# Reading a Binding Surface: A Minibinder Against Elongation Factor 1-beta

The surface to be covered on elongation factor 1-beta is a patch of neighboring strands that runs into a loose tail at the end of the chain. It mixes greasy leucines with charged side chains, arginines above all, and it leaves some backbone free for hydrogen bonding. The target sequence, which may be one domain of the protein, is: MGEVIIGFKIYPKAVETDLEQLRGEIGKGLPSQARVHMSRFEPIAFGLNALLMDIIIPEQGELADKVEEIIRSNANVENVEVLSQRRVLKL

The binder is a 90-residue helical minibinder. The starting sequence is: PSKEEIKELIIEAFKESKLNPEDFLEDLKELKREYGKELGKKEIVELYHELMDYLFEEIKDSEAFYEFEQVLNEVFFELMEEVEELEENQ

The two are predicted to dock like this:
């Protein structure tokens, strides 16, 4: 079964948003077939950081759209961008 | 050369690119041409993931990281395809 990795750049609603907590909430909300590969915080502007998350999913139908919607629907997320989508190289 | 030696050559090419993805692409394609067939499929996959982890830690700007990710992905998928073709013709 092939896997896809998607790089999301997640913009919080406010400078006060706890990005550690946001990362945890998004990770818990993912469907069971998805997993977080890597994540970090990245400065966008003075005092404001984005959450960068690479998420691995199987190549299945609408799963990528579901993951994006879960992220976008979080109360503390202002916006989300998909910066990358690629197949994972496997044997 | 070993997988580890090829990894170090690629890391050096990345450093010499000074965050220019086009320069990295050119050097990586040359390394693939010179040494790619020294690697088996398992080694190629291992090297790919090790280099992706390395680039993620070294490139702090997300837009730049994904440009280099795209370069690495392109060259390694080409390499895997070439190795698979050689095996089919043997």
């Amino acid at each position: 079964m092939g896997e896809v990795i998607i790089g999301f750049k997640i913009y919080p609603k406010a400078v006060e948003t706890d990005l550690e907590q946001l990362r945890g909430e998004i990770g818990k909300g993912l469907p069971s077939q998805a997993r977080v590969h890597m994540s970090r915080f990245e400065p966008i502007a003075f005092g404001l950081n984005a959450l960068l998350m690479d998420i691995i999913i199987p190549e299945q139908g609408e799963l990528a759209d579901k993951v994006e919607e879960i992220i976008r629907s979080n109360a503390n997320v202002e916006n989300v961008e998909v910066l990358s989508q690629r197949r994972v190289l496997k044997l | 050369p070993s997988k580890e030696e090829i990894k170090e050559l690629i890391i050096e090419a990345f450093k010499e690119s000074k965050l220019n993805p086009e320069d990295f692409l050119e050097d990586l394609k040359e390394l693939k041409r010179e040494y790619g067939k020294e690697l088996g499929k398992k080694e190629i996959v291992e090297l790919y993931h090790e280099l992706m982890d390395y680039l993620f830690e070294e490139i702090k700007d997300s837009e730049a990281f994904y440009e280099f990710e795209q370069v690495l992905n392109e060259v390694f998928f080409e390499l895997m395809e070439e190795v698979e073709e050689l095996e089919e013709n043997q």

Every structure and every binding outcome here comes from a prediction model, not from an experiment.

The binder uses helix 3, helix 4 and the loop between them. Helix 3 lies near the target's tail, where Val45 and Tyr48 rest against Leu89. The loop meets target Arg40 through backbone hydrogen bonds. On helix 4, Tyr66 sits over Gly7, Leu52, Asp54, Leu83 and Ser84, while Glu69 pairs with Arg86 and Phe77 covers Arg87, Val88 and Leu89. In each round, a substitution is made in the parent sequence, the best design so far.

## Round 1: Y66H

Gain, loss or no change from Y66H, on helix 4?

Loss, by prediction, so Tyr66 stays in the parent sequence. Tyr66 touches five target residues and hydrogen-bonds to Asp54. His66 keeps contact only with Ser84 and adds a hydrogen bond to the backbone of Leu83. The likely reason is size: histidine is smaller than tyrosine and covers less of this mixed pocket.

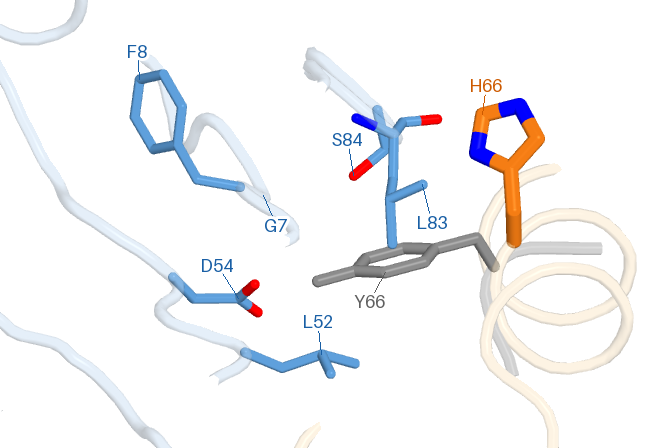
Close-up of Y66H, with the old side chain in gray, the new one in orange and target residues Gly7, Phe8, Leu52, Asp54, Leu83 and Ser84 in blue. In every panel, a dashed line is a polar contact in that particular model; the text follows the consensus of the predictions, so the two can differ.

## Round 2: F77H

Suppose F77H is introduced, further along helix 4. What happens to binding?

Predicted binding increases, and His77 enters the parent sequence. Phe77 lies against Arg87, Val88 and Leu89 without any hydrogen bond. His77 gives up Val88 but keeps the other two, and it hydrogen-bonds to both the side chain and the backbone of Arg87. A polar ring probably suits this spot because it can bond to Arg87 and still cover Leu89.

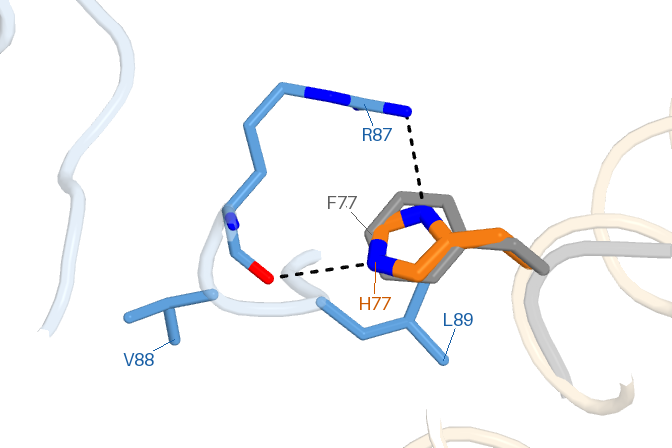
Close-up of F77H, with target residues Arg87, Val88 and Leu89.

## Round 3: K60G

Is K60G, in the loop between helices 3 and 4, bad news for the binding of the binder?

Yes, very bad news: the predicted loss is large, and Lys60 is kept. The backbone of Lys60 hydrogen-bonds to target Arg40. With Gly60 that bond is gone, leaving only faint contact with Arg40 and Glu42. Glycine has a backbone that could make the same bond, so the contacts show what is missing but not why.

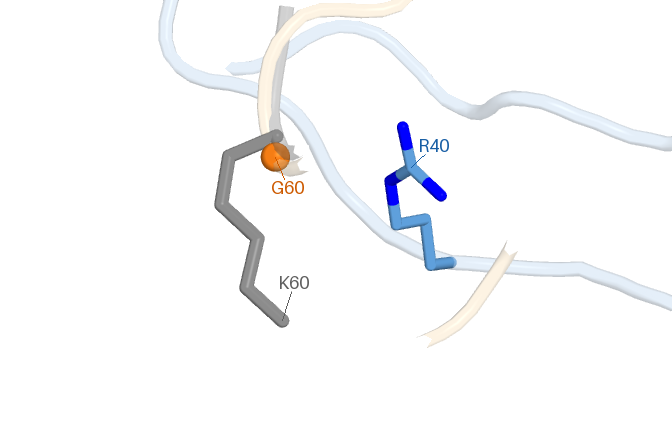
Close-up of K60G, with target residue Arg40.

## Round 4: N73Y

Gain, loss or no change from N73Y, on the same helix as His77?

Loss, and a large one in the prediction; Asn73 remains. Asn73 rests against Arg86, whereas Tyr73 shifts to Arg87 and Leu89. His77 then loses both of its hydrogen bonds to Arg87, and Tyr48 loses its own to the Arg87 backbone. Phe56 gains contact with Ser39 and Leu52, which does not make up for it. The bulkier tyrosine probably crowds ground that His77 was using.

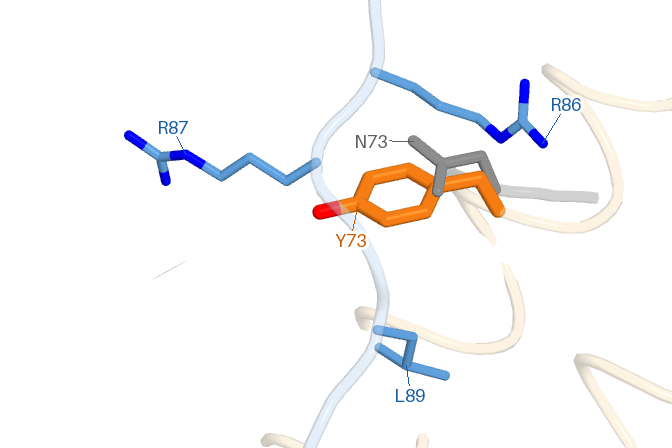
Close-up of N73Y, with target residues Arg86, Arg87 and Leu89.

## Round 5: F65N

Now F65N is introduced, beside Tyr66 on helix 4. What happens to binding?

Binding is predicted to decrease, so Phe65 stays. Phe65 itself only grazes Arg40, and Asn65 has no lasting contact at all. The larger changes are nearby: Tyr66 loses Gly7 and its hydrogen bond to Asp54, and Glu69 loses its bond to Ser84. New contacts from Asp53 and Phe56 do not rescue the design. Perhaps a small polar side chain supports these neighbors less well than a greasy ring.

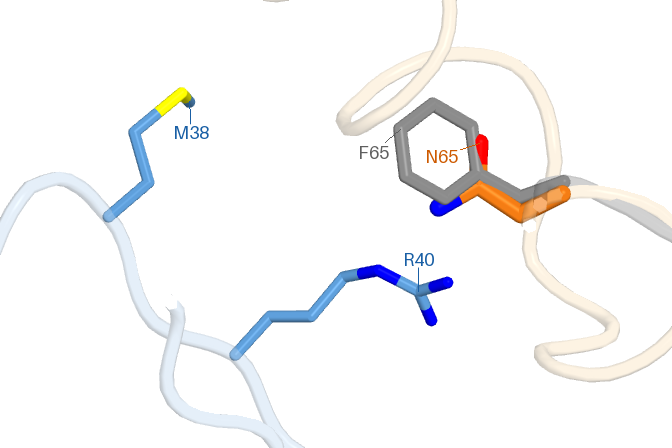
Close-up of F65N, with target residues Met38 and Arg40.

## Round 6: Y48V

Is Y48V, on helix 3, bad news for binding?

No, neither good nor bad: the prediction is about level, and Tyr48 is retained. Tyr48 hydrogen-bonds to the Arg86 side chain and the Arg87 backbone, and it rests against Leu89. Val48 loses both bonds but keeps Leu89. The shared greasy contact may therefore count for more here than the hydrogen bonds.

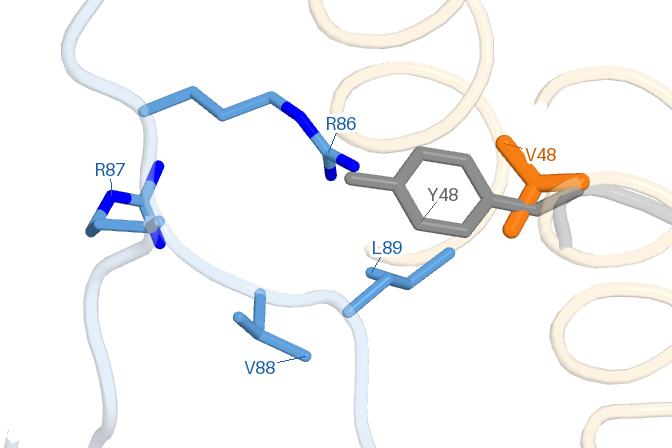
Close-up of Y48V, with target residues Arg86, Arg87, Val88 and Leu89.

## Round 7: F65Y

Gain, loss or no change from F65Y, which keeps the ring at position 65 but adds a hydroxyl?

Loss, predicted to be large, so Phe65 is kept again. Tyr65 makes only slight contact with Met38 and Asp54. Meanwhile, the backbones of Phe56 and Ile59 both lose their hydrogen bonds to Arg40. Tyr48 gains a bond to the Leu89 backbone, but that is poor compensation. Like asparagine, tyrosine is more polar than phenylalanine, and this position may not welcome that.

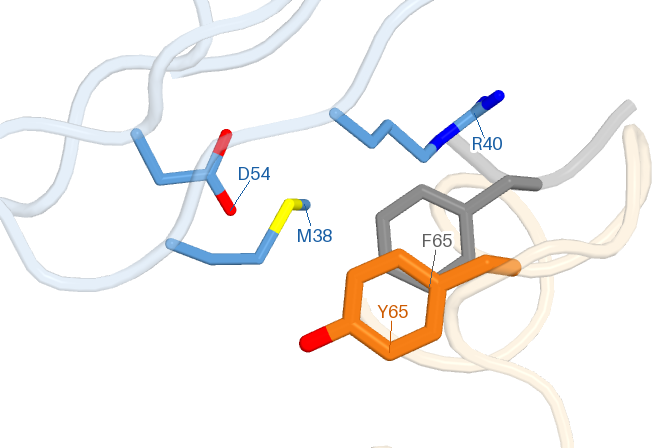
Close-up of F65Y, with target residues Met38, Arg40 and Asp54.

## Round 8: V45F

V45F puts a larger greasy side chain on helix 3. What happens to binding?

Predicted binding decreases, and Val45 stays. Both side chains lie against Leu89, Lys90 and Leu91, so the direct contacts look the same. The losses are around them: Lys42 leaves Leu91, His49 loses its hydrogen bond to the Leu89 backbone, and Tyr48 loses its bond to the Arg87 backbone. The added bulk of phenylalanine may disturb these neighbors.

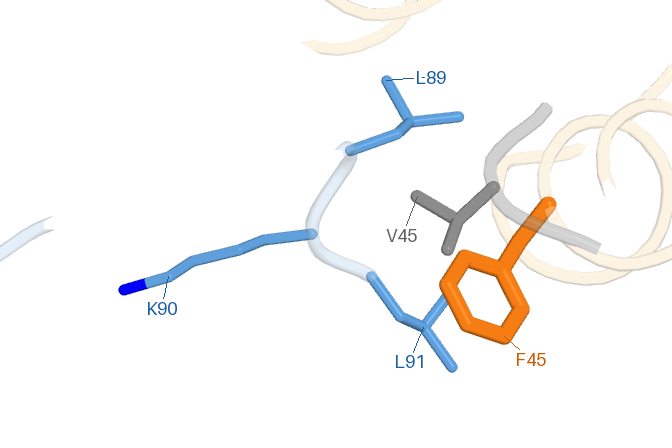
Close-up of V45F, with target residues Leu89, Lys90 and Leu91.

## Round 9: M52E

Is M52E, which places a negative charge on helix 3, bad news for binding?

No, it's good news: the prediction improves, and Glu52 joins His77 in the parent sequence. Met52 only rests against Arg86. Glu52 forms a salt bridge with Arg86, hydrogen-bonds to His37 and touches Met38. It also sits close to Asp54, a like charge, and Tyr48 loses its two hydrogen bonds. The attraction between glutamate and Arg86 probably outweighs those costs.

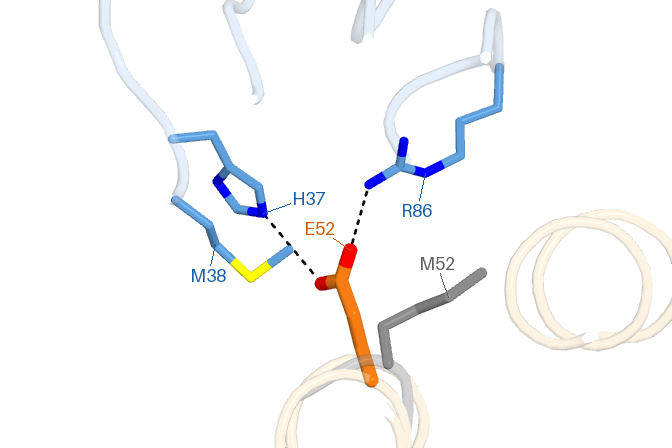
Close-up of M52E, with target residues His37, Met38 and Arg86.

## Round 10: K60G

Gain, loss or no change from K60G, now tried with Glu52 in the parent sequence?

No change of note is predicted, and Lys60 remains. This time Gly60 keeps the backbone hydrogen bond to Arg40 that was missing in the earlier attempt. The Lys60 side chain makes no listed contact, so removing it may cost little as long as the backbone bond survives. Whether Glu52 is what makes the difference cannot be told from the contacts.

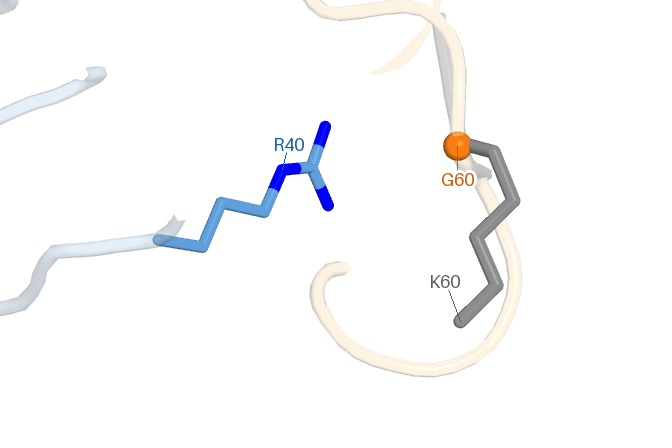
Close-up of K60G in the later parent sequence, with target residue Arg40.

## Round 11: F76Y

Next, F76Y is introduced on helix 4. What happens to binding?

Binding roughly stays put in the prediction, and Phe76 is kept. Both side chains rest against Leu89. The two are similar aromatic rings, so the extra hydroxyl probably makes little difference here.

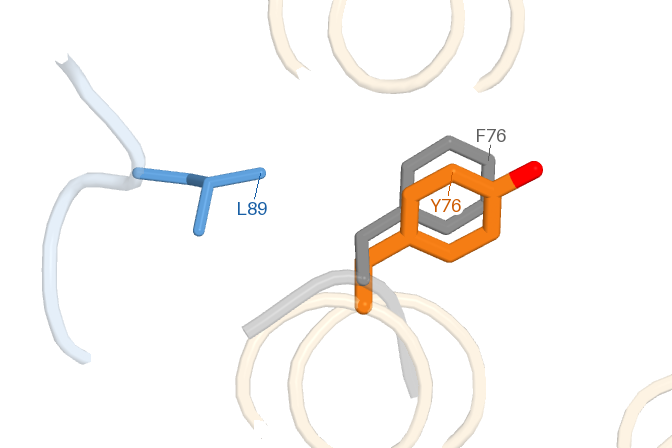
Close-up of F76Y, with target residue Leu89.

## Round 12: K60L

Is K60L, which swaps a charged loop side chain for a greasy one, bad news for binding?

No, neither good nor bad: the predicted result is about the same, and Lys60 stays. Leu60 keeps the backbone hydrogen bond to Arg40 and gains no side-chain contact. A greasy side chain with nothing greasy to touch has little to offer.

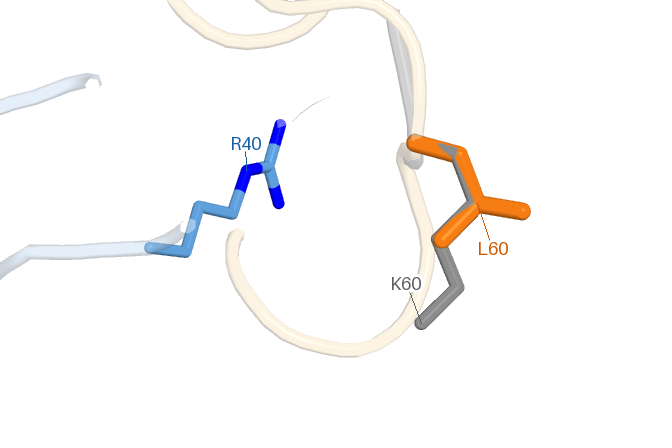
Close-up of K60L, with target residue Arg40.

## Round 13: Y48E

Gain, loss or no change from Y48E, at the position where valine was tried earlier?

Loss, according to the prediction, so Tyr48 holds its place. Tyr48 now touches only Leu89, and Glu48 still does so, while Met80 adds a contact with the same leucine. The contact list alone does not explain the drop. One plausible reading is that a negative charge sits poorly against greasy Leu89, where uncharged valine did no harm.

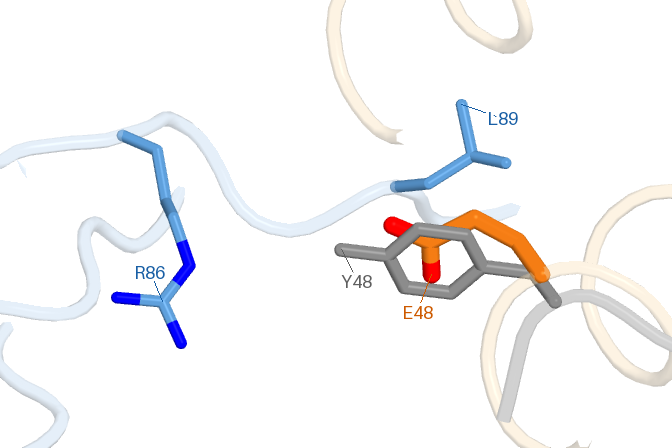
Close-up of Y48E, with target residues Arg86 and Leu89.

## Round 14: K41P

K41P is introduced on helix 3, near the target's tail. What happens to binding?

Predicted binding stays about where it was, and Lys41 is retained. Lysine and proline alike make only fleeting contact with Leu91. With so little interaction to begin with, there is probably little to lose.

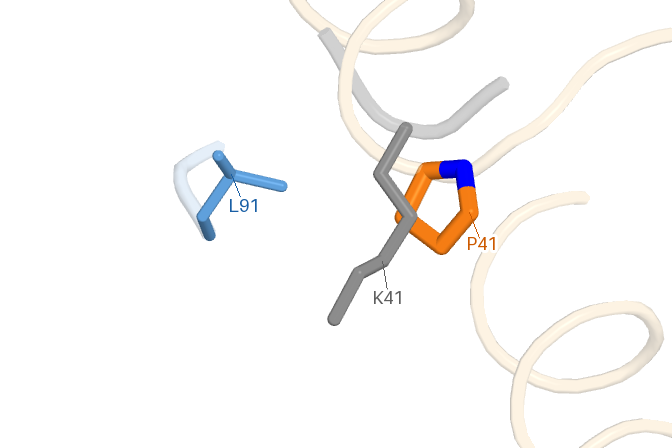
Close-up of K41P, with target residue Leu91.

## Round 15: E63R

Is E63R, a reversal of charge on helix 4, bad news for binding?

No, neither good nor bad, as far as the prediction goes, and Glu63 stays. Glu63 lies against target Leu83 but close to target Glu81, a like charge. Arg63 keeps Leu83 and turns that repulsion into a salt bridge, yet it now sits near the positive Lys9 of the target. The benefit and the new repulsion may roughly cancel.

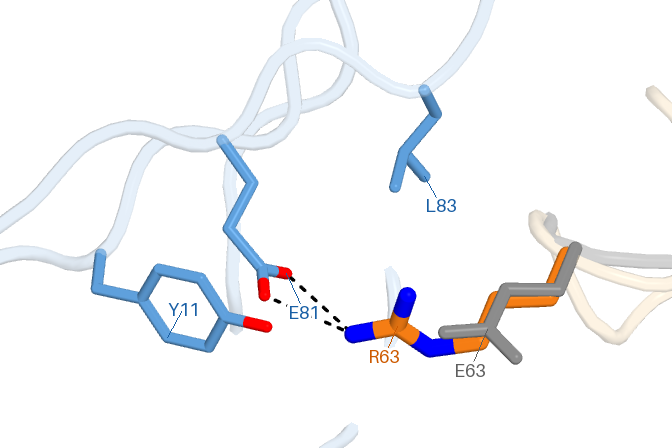
Close-up of E63R, with target residues Tyr11, Glu81 and Leu83.

## Round 16: H77E

Gain, loss or no change from H77E, at the position that was once phenylalanine?

Loss, in the model's estimate, so His77 stays. His77 touches Arg87 and Leu89, but Glu77 keeps only Leu89, and Phe65 also loses Met38. Opposite charges might suggest an attraction to Arg87, but no such contact appears. Losing the ring's cover over Arg87 is the likelier cost.

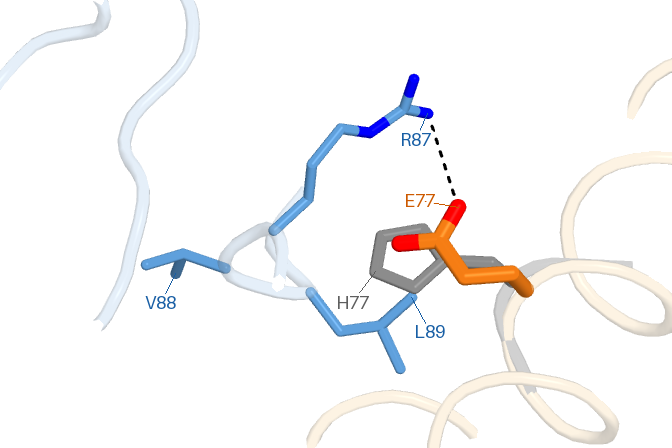
Close-up of H77E, with target residues Arg87, Val88 and Leu89.

## Round 17: E69V

E69V removes a charge from helix 4. What happens to binding?

Predicted binding increases, and Val69 enters the parent sequence beside His77 and Glu52. Glu69 has a salt bridge with Arg86; Val69 gives that up but still rests against the same residue. Phe65 loses Met38, and Glu52 is no longer close to Asp54. Since Glu52 also pairs with Arg86, a second glutamate there may be dispensable.

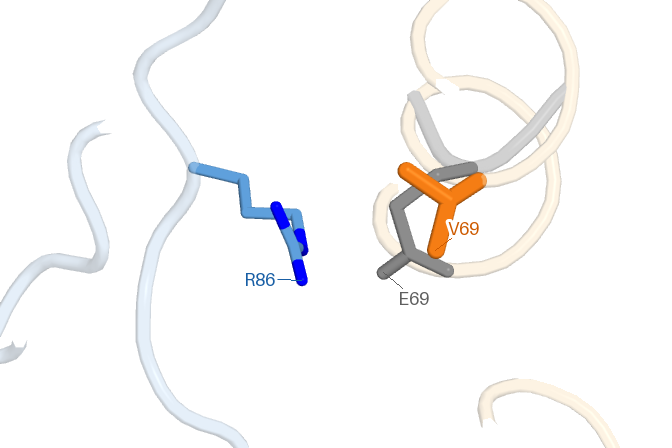
Close-up of E69V, with target residue Arg86.

## Round 18: E84K

Is E84K, toward the end of helix 4, bad news for binding?

No, neither good nor bad: the prediction hardly moves, and Glu84 remains. Glu84 has no lasting contact with the target, and Lys84 only skims Lys90 and Leu91. His49 loses its hydrogen bond to the Leu89 backbone, apparently without much penalty. A lysine beside Lys90 has no obvious charge advantage.

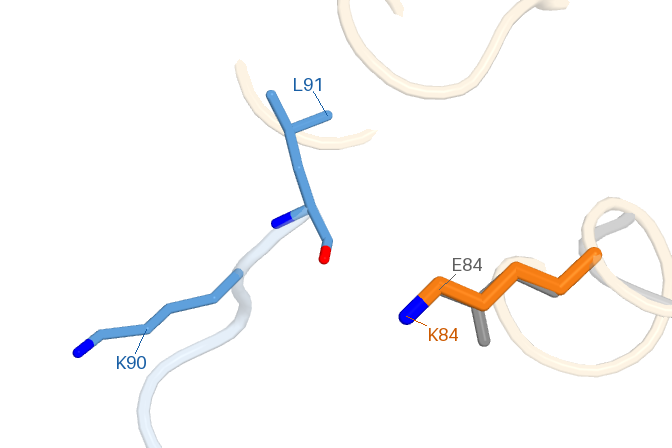
Close-up of E84K, with target residues Lys90 and Leu91.

## Round 19: K60G

Gain, loss or no change from K60G, this time with Val69 also in place?

No real change is predicted, and Lys60 is kept. Gly60 again holds the backbone hydrogen bond to Arg40. As with leucine, the bond survives the change of side chain, which suggests that the backbone does the work.

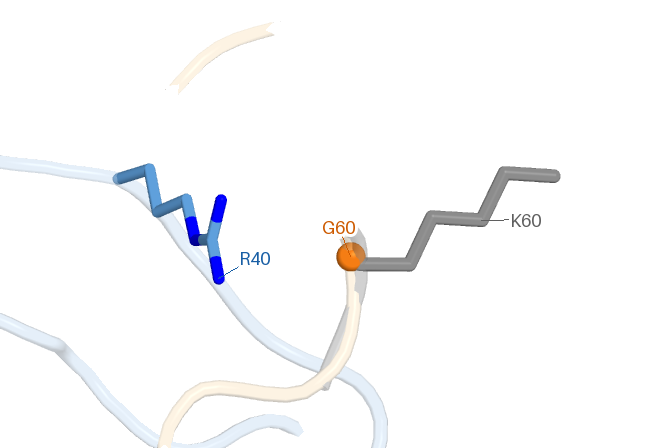
Close-up of K60G in the parent sequence containing Val69, with target residue Arg40.

## The best design

The best design carries F77H, M52E and E69V, and it is predicted to bind far better than the starting one. Its sequence is: PSKEEIKELIIEAFKESKLNPEDFLEDLKELKREYGKELGKKEIVELYHELEDYLFEEIKDSEAFYEFVQVLNEVFHELMEEVEELEENQ

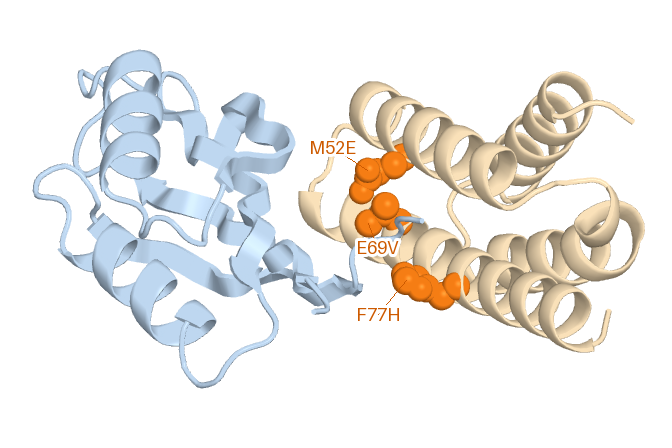
The whole final complex, with the target in pale blue, the binder in pale orange and the side chains that differ from the start as orange spheres.

## What this target wants from a binder

The predictions favor a greasy cluster around target Leu89, built from Val45, Tyr48, Phe76 and Met80, with His77 at its edge. Position 45 prefers valine to the larger phenylalanine. Position 48 accepts tyrosine or valine but not glutamate, and position 76 accepts either aromatic ring tried.

Around the arginines, the choice of side chain matters more. Position 77 favors histidine, which can cover both Arg87 and Leu89, over phenylalanine or glutamate. Position 52 favors glutamate, which can pair with Arg86. Valine then does better than glutamate at position 69, though this was tested only with Glu52 present. Position 73 favors asparagine, as tyrosine appears to crowd His77.

Tyr66 suits the mixed pocket near Asp54 and Leu83 better than histidine does. Its neighbor Phe65 is best left alone, since both more polar replacements are predicted to hurt. At Arg40, what matters is the backbone hydrogen bonding from Phe56, Ile59 and Lys60. The side chain at position 60 seems largely free to vary, although glycine's large early loss remains a caution.

What to avoid, then, is bulk that displaces neighbors, negative charge at positions 48 and 77, and added polarity at position 65. Phe56, Ser62 and Met80 also touch the target, but none of them was varied, so their importance is inferred from contacts alone.